The target was a DUF6894 family protein from Devosia, or possibly one domain of it: MSVFYFDVVQNGDLEIDHVGIECRNIEHAQAEAQRAAMEMAMELGASELVLKIVVADQNYRQVLWLTIMIASGEIQPLAETRH

The starting binder was an antibody Fv: VH: QVQLQQSDAELVKPGASVKISCKASGYTDPRDYMHWVKQKPEQGLEWIGYIDVYEGITKYNEKFKGKATLTADKSSSTAYMQLNSLTSEDSAVYFCKMTVGHYWGQGTTLTVSS VL: DIVMTQSQKFMSTSLGNRVSVTCKASQNVGKRLAWFQQKPGQSPKTLIYSASSRASGVPDRFTGSGSGTDFTLTINNVQSEDLAEYFCQQSKSLPVTFGGGTKLEIK

In silico complex, binder last:
Amino acid sequence: MSVFYFDVVQNGDLEIDHVGIECRNIEHAQAEAQRAAMEMAMELGASELVLKIVVADQNYRQVLWLTIMIASGEIQPLAETRH
Amino acid sequence: QVQLQQSDAELVKPGASVKISCKASGYTDPRDYMHWVKQKPEQGLEWIGYIDVYEGITKYNEKFKGKATLTADKSSSTAYMQLNSLTSEDSAVYFCKMTVGHYWGQGTTLTVSS
Amino acid sequence: DIVMTQSQKFMSTSLGNRVSVTCKASQNVGKRLAWFQQKPGQSPKTLIYSASSRASGVPDRFTGSGSGTDFTLTINNVQSEDLAEYFCQQSKSLPVTFGGGTKLEIK
């Protein structure tokens, strides 16, 4: 068990994690980062999002990252003027 | 301390292209994004876009899509902005800005003269 | 786009006074608001990030407050070197947008 830190970059804006979360190992920290990223994306409800989490260990050494990107657009109707 | 060093001022003719560089001394941090900002004399600041220097992801202000292209060289910690099809409206000072540490480059003055 | 409005373009004060620069967002930006100082002929310098956190090396006479849509940069004990233009910036939604700026003059 050790503390991992989960810094968040949302649309190019950084939020540093000063608290941390105790995890069994790096694989547990990766799963926690995935869960947190999904939760944040759902709460934002954004149709366009770039969300990155950078995970650091207890010595503040960066050990992994993940990025979620959401993009969307409307498809214009194909109905045209036909006369 | 981190310093952002931008390339020298440019004087160019309409229709040309220019590539402005921004070199970070020392480090590439995976949390770091390089933002680019335009400032015309006596006017405010306009956000052009950002690039994640580490993985190359870009986002652009819609106003600058097709005008600006952001690239980066991770091995040299250098970001680049190319501006195409220059007009007098592109005459401005262009700044780069790092996310981590809130460092700003010194600015690159672009003058597009007919 | 989120419009950032700084209603006062110019402000004038005397040394030692307290001034407040205001910034209003057209939409809720939470605390994703920064303040920059730009002196004539220089690049901007970050003063405040996350609405109220001072950047490294910024004197504690600079304070940021507010959340949501209404934000204030307060400069206590104004010094001669505070002659500058001050901008707010939101980073909640893309595109990142800036306020129009407030020029502070010192008598």

The site lay across several strands of the target. At one edge, a turn at Asn11 and Gly12 was flanked by acidic Asp7, Asp13 and Glu15. Nearby, Lys52 sat among the hydrophobic side chains of Val9, Val50, Val54 and Trp65.

I will label binder residues VH or VL, numbered sequentially along each chain; unlabelled residues are the target's. Every structure and outcome here was computed, and none was confirmed by experiment.

The VH E55Y variant was built from the starting design, our initial working design, and was predicted to be a far weaker binder. VH Glu55 had formed a salt bridge with Lys52, hydrogen-bonded to Thr67 and rested against Trp65. With tyrosine, no reliable complex emerged, perhaps because a bulky, neutral ring suited this spot poorly.

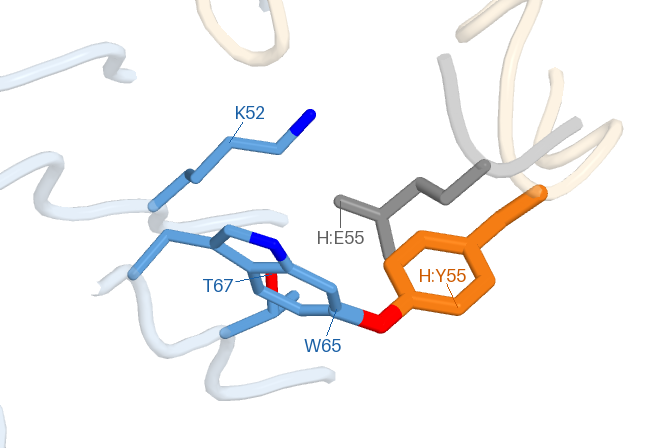
VH E55Y beside Lys52, Trp65 and Thr67, with the old side chain gray, the new one orange and target residues blue. Dashes in these pictures mark polar contacts in a single prediction; the text follows the consensus of the predictions, so the two can differ.

With VL L94N, the complex was likely about as tight as before. The leucine had leaned on Asn11, whereas asparagine only grazed it, so that contact apparently contributed little.

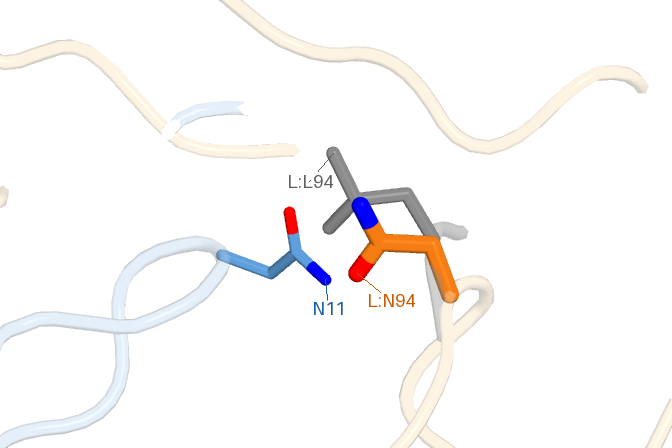
VL L94N beside Asn11.

Think of the next set, VH P30V and R31D with VL R32S and L94I, as a large predicted downgrade to binding. The antibody could not be placed confidently. VH Arg31 had paired with Asp7, and VL Arg32 with Asp13 and Glu15. Reversing one charge and removing the other plausibly hurt on this acidic patch, though no mutation was isolated.

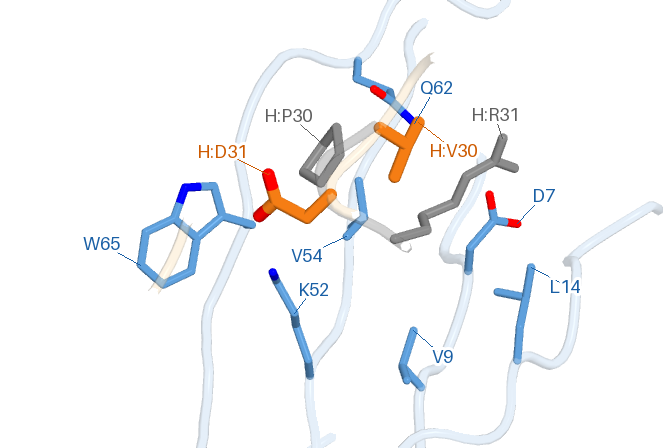
VH R31D and P30V, overlaid on the earlier pose, near Asp7, Lys52 and Val54.

A variant combining VH R31K, Y50W and D52I with VL S91Q was also modelled as much weaker, with no dependable structure. Lysine kept the charge at VH 31, but isoleucine could not replace the salt bridge from VH Asp52 to Lys52. The larger side chains at VH 50 and VL 91 may also have crowded the turn.

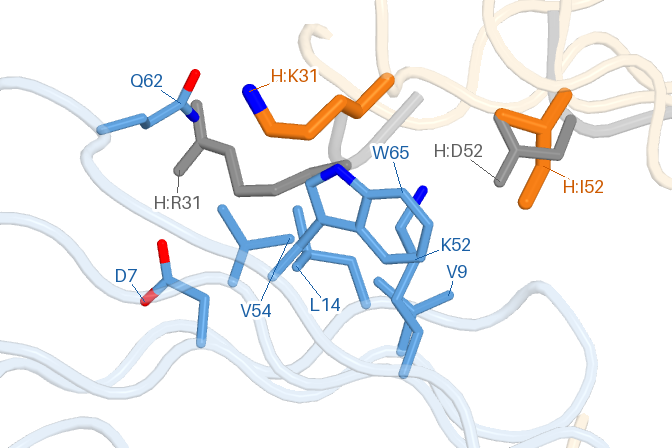
VH R31K and D52I, overlaid on the earlier pose, near Asp7 and Lys52.

The complex bearing VH Y33F was predicted to be tighter, and this became the working design. Phenylalanine kept the tyrosine's contacts with Val9 and Gly12 and added one with Lys52. Only a hydroxyl had gone, which suggests that this largely nonpolar spot preferred a plain aromatic ring.

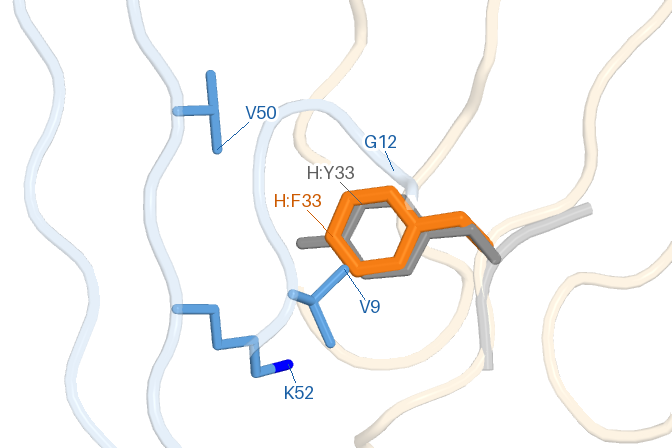
VH Y33F among Val9, Gly12, Val50 and Lys52.

Next came VH Y54F with VL R32S, S93E and L94I, a predicted step down in binding. VH Phe54 still met Trp65, and VL Ile94 reached both Asn11 and Glu48. But serine at VL 32 gave up the arginine's salt bridges to Asp13 and Glu15 and its hydrogen bond to Gln10. That loss probably outweighed the contacts gained elsewhere.

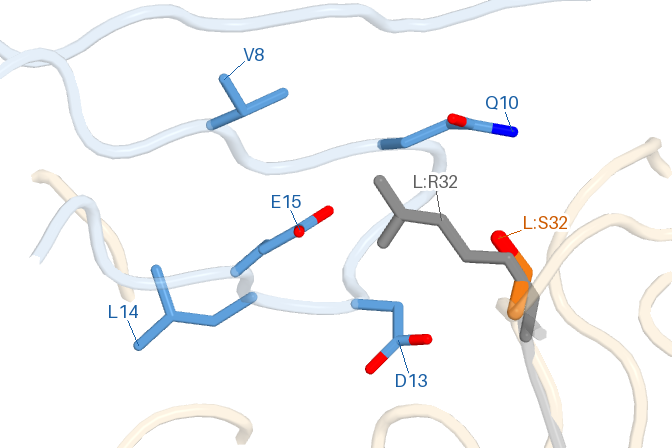
VL R32S near Gln10, Asp13 and Glu15.

The variant with VH F33I, Y50N and D52N plus VL S91N was expected to bind far more weakly. It gave no trustworthy pose. Two aromatic rings had been taken from beside Gly12, and the acidic partner of Lys52 neutralized; either change could have been costly.

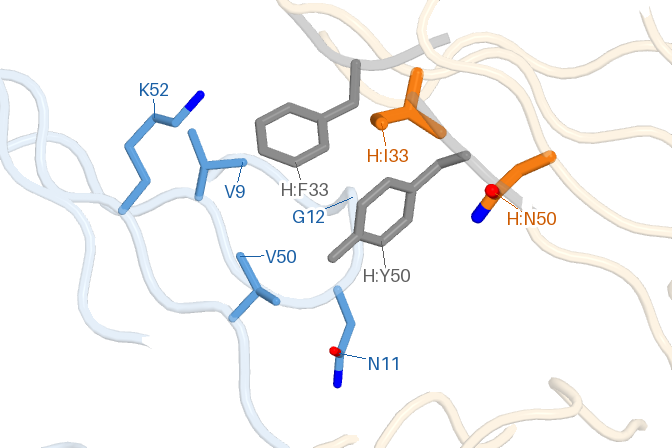
VH F33I and Y50N near Val9, Asn11 and Gly12.

With VL K92L, the modelled complex was neither tighter nor looser. The lysine's contact with Leu44 gave way to a backbone hydrogen bond with Asn11, apparently an even trade. The working design stayed as it was.

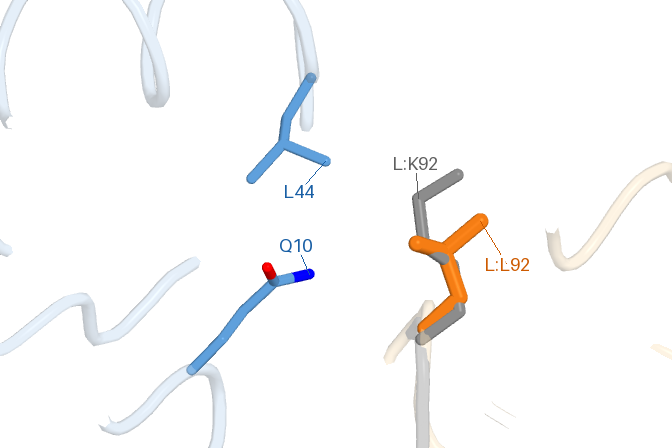
VL K92L near Gln10 and Leu44.

Think of VH P30K and Y50N with VL S91D and L94I as a predicted downgrade. VH Lys30 preserved the proline's contacts, while VH Asn50 exchanged ring packing on the turn for a hydrogen bond to the Asn11 backbone. VL Ser91 had hydrogen-bonded to Asp13, and aspartate now put two negative charges together. That repulsion was a plausible culprit, though never tested alone.

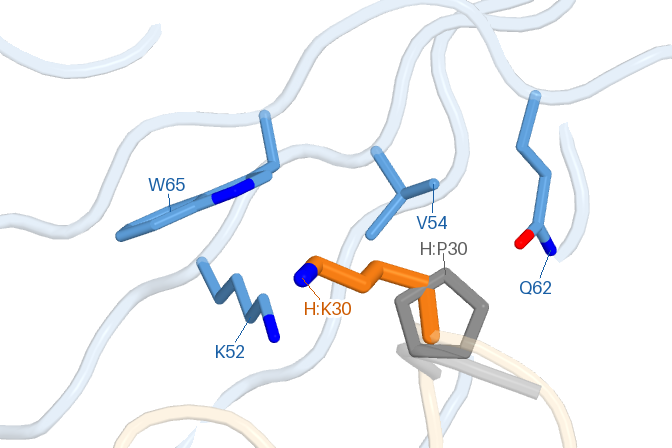
VH P30K near Lys52, Val54 and Gln62.

The variant carrying VH D52Y and T99S with VL R32S and S91H was a far weaker binder in the prediction. No convincing complex formed. The mutations removed the charged partners of Lys52, Asp13 and Glu15 at VH 52 and VL 32, and altered VH Thr99, which had held the Gly12 backbone and touched Leu14.

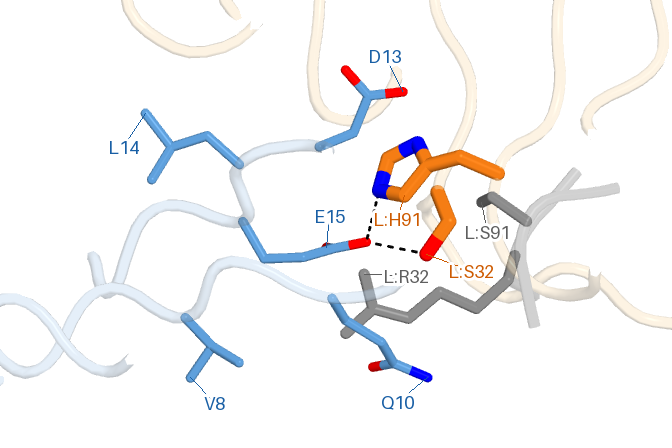
VL S91H and R32S near Gln10, Asp13 and Glu15.

VL V96N likely left the strength of the complex unchanged. The valine had made no lasting target contact, and asparagine merely brushed Asn11.

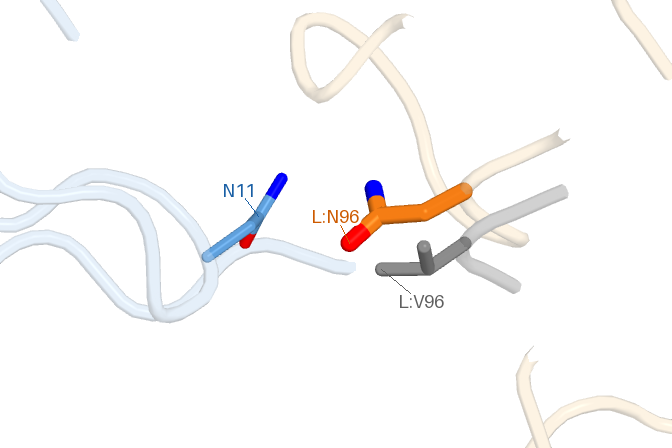
VL V96N beside Asn11.

VH T28N with VL K31N, K92L and V96N was a predicted upgrade, and all four were carried forward. VL Leu92 again traded the Leu44 contact for a backbone bond to Asn11. The other three made no consistent contact, and VH Thr99 actually loosened its hold on Gly12 and Leu14. Since K92L and V96N had each been neutral alone, and little was added here, the gain had no clear explanation in the contacts.

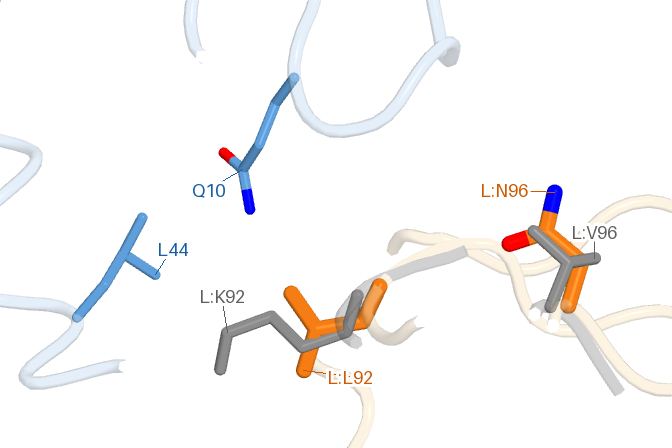
VL K92L and V96N with Gln10 and Leu44.

A variant built from that design with VH D52S and T99Y plus VL R32F and S91V was predicted to bind much less well. Its placement was unreliable. Again the salt bridges from VH Asp52 and VL Arg32 were forfeited, and valine lacked the hydroxyl that VL Ser91 had offered Asp13.

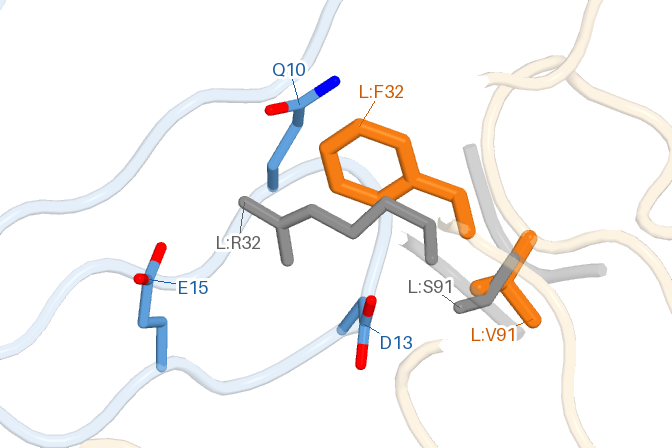
VL R32F and S91V near Gln10, Asp13 and Glu15.

The complex bearing VH D32N, Y50H and Y54A with VL S52T was likely tighter, making this the new working design. The smaller VH His50 kept Asn11 but released Gly12, and VH Ala54 gave up Trp65. VH Asn32 and VL Thr52 stayed off the target. Meanwhile VH Arg31 gained Val9, VH Phe33 shifted from Lys52 to Val50, and VH Lys59 reached Met69. This resettling onto hydrophobic side chains may explain the gain, but no single mutation could be credited.

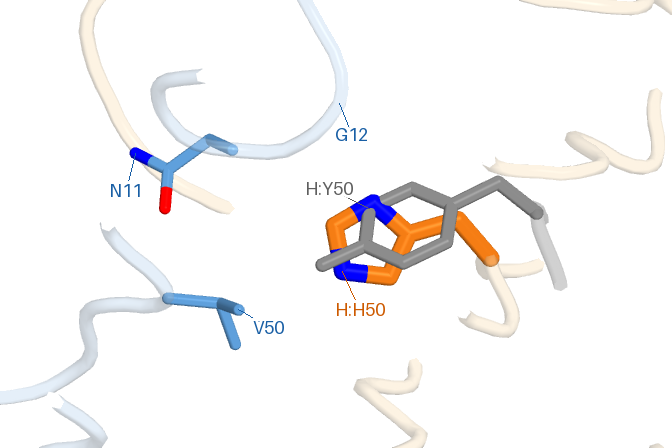
VH Y50H near Asn11, Gly12 and Val50.

Think of VH P30L, H50V and T99H with VL S91V as a steep drop in predicted binding. VH His99 added contacts with Asn11 but lacked the threonine's contact with Leu14. VH Val50 left Asn11, VH Leu30 moved from Val54 to Trp65, and VL Val91 lost the bond to Asp13. The new contacts, several of them backbone hydrogen bonds, apparently could not make up for the old fit.

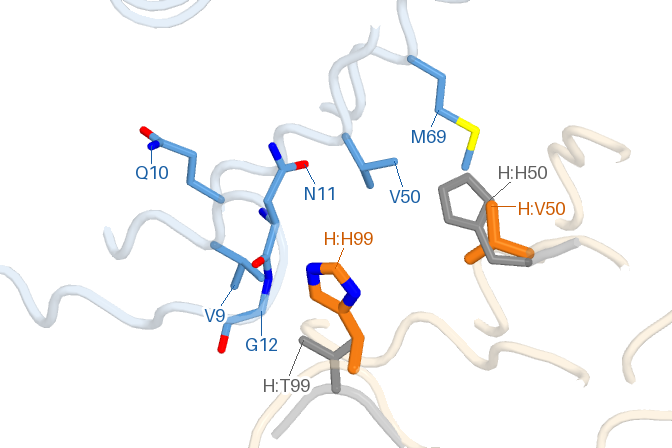
VH T99H and H50V near Asn11, Gly12 and Met69, with the earlier binder overlaid on the new pose.

The VH F33R variant was computed to be far weaker and had no well-defined pose. Phenylalanine had nestled against Val9, Gly12 and Val50. Arginine would bring a positive charge into that nonpolar patch, close to Lys52, which probably explains the result.

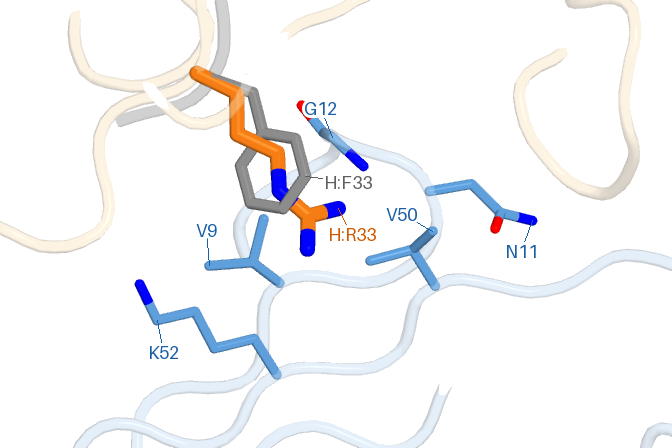
VH F33R, overlaid on the earlier pose, near Val9, Gly12, Val50 and Lys52.

With VH R31F, H50Y and E55D plus VL L94V, the complex was likely much looser, and its geometry was uncertain. Phenylalanine might mimic the packing of VH Arg31 on Val9, Leu14 and Val54, but not its salt bridge to Asp7. The side chain resting on Trp65, VH Glu55, had also been shortened, so the cause remained open.

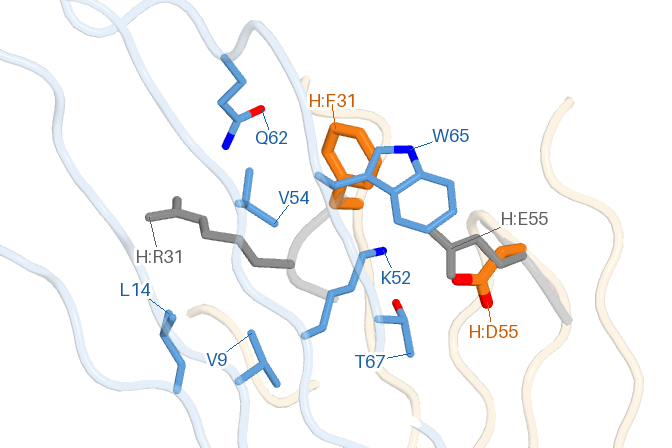
VH R31F and E55D, overlaid on the earlier pose, near Leu14, Val54 and Trp65.

VH R31L and D52E with VL R32I and L92E amounted to a large predicted downgrade, again without a credible complex. Both arginines facing Asp7 and Glu15 were gone, and a new acid sat by the turn. Glutamate kept the charge at VH 52, though with a different reach toward Lys52.

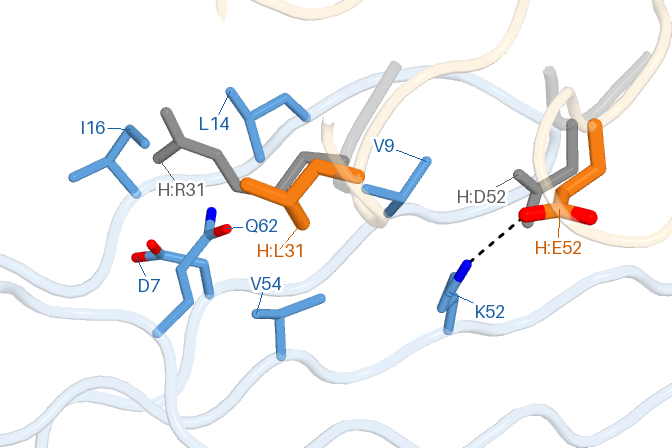
VH R31L and D52E near Asp7, Leu14 and Lys52.

The best design overall carried VH T28N, D32N, Y33F, Y50H and Y54A with VL K31N, S52T, K92L and V96N. It was predicted to bind far better than the start, with a confidently modelled interface.

Its sequence was: VH: QVQLQQSDAELVKPGASVKISCKASGYNDPRNFMHWVKQKPEQGLEWIGHIDVAEGITKYNEKFKGKATLTADKSSSTAYMQLNSLTSEDSAVYFCKMTVGHYWGQGTTLTVSS VL: DIVMTQSQKFMSTSLGNRVSVTCKASQNVGNRLAWFQQKPGQSPKTLIYSATSRASGVPDRFTGSGSGTDFTLTINNVQSEDLAEYFCQQSLSLPNTFGGGTKLEIK

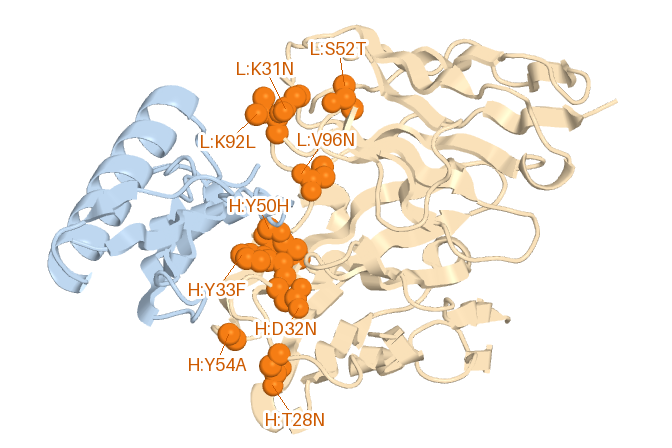
The final complex, with the target pale blue, the binder pale orange and side chains differing from the start as orange spheres.

So what did this target want? The predictions favored complementary charges: VH Arg31 opposite Asp7, VL Arg32 opposite Glu15, VH Asp52 opposite Lys52 and VH Lys59 opposite Glu48. They favored small hydroxyl side chains around the turn, VL Ser91 for Asp13 and VH Thr99 for the Gly12 backbone, which VH His35 also held. VH Pro30 fitted against Val54 and Gln62. Much of this was inferred from combined mutations, and VH His35 and Lys59 were never varied.

Single mutations gave the clearest preferences: a nonpolar aromatic ring at VH 33, over Val9 and Gly12, and glutamate rather than tyrosine at VH 55. VH 50 accepted histidine, VH 54 needed no ring, and VL 92, 94 and 96 tolerated change. The predictions argued against a positive charge at VH 33, an acid pressed against Asp13, and stripping away the partners of the target's charged residues.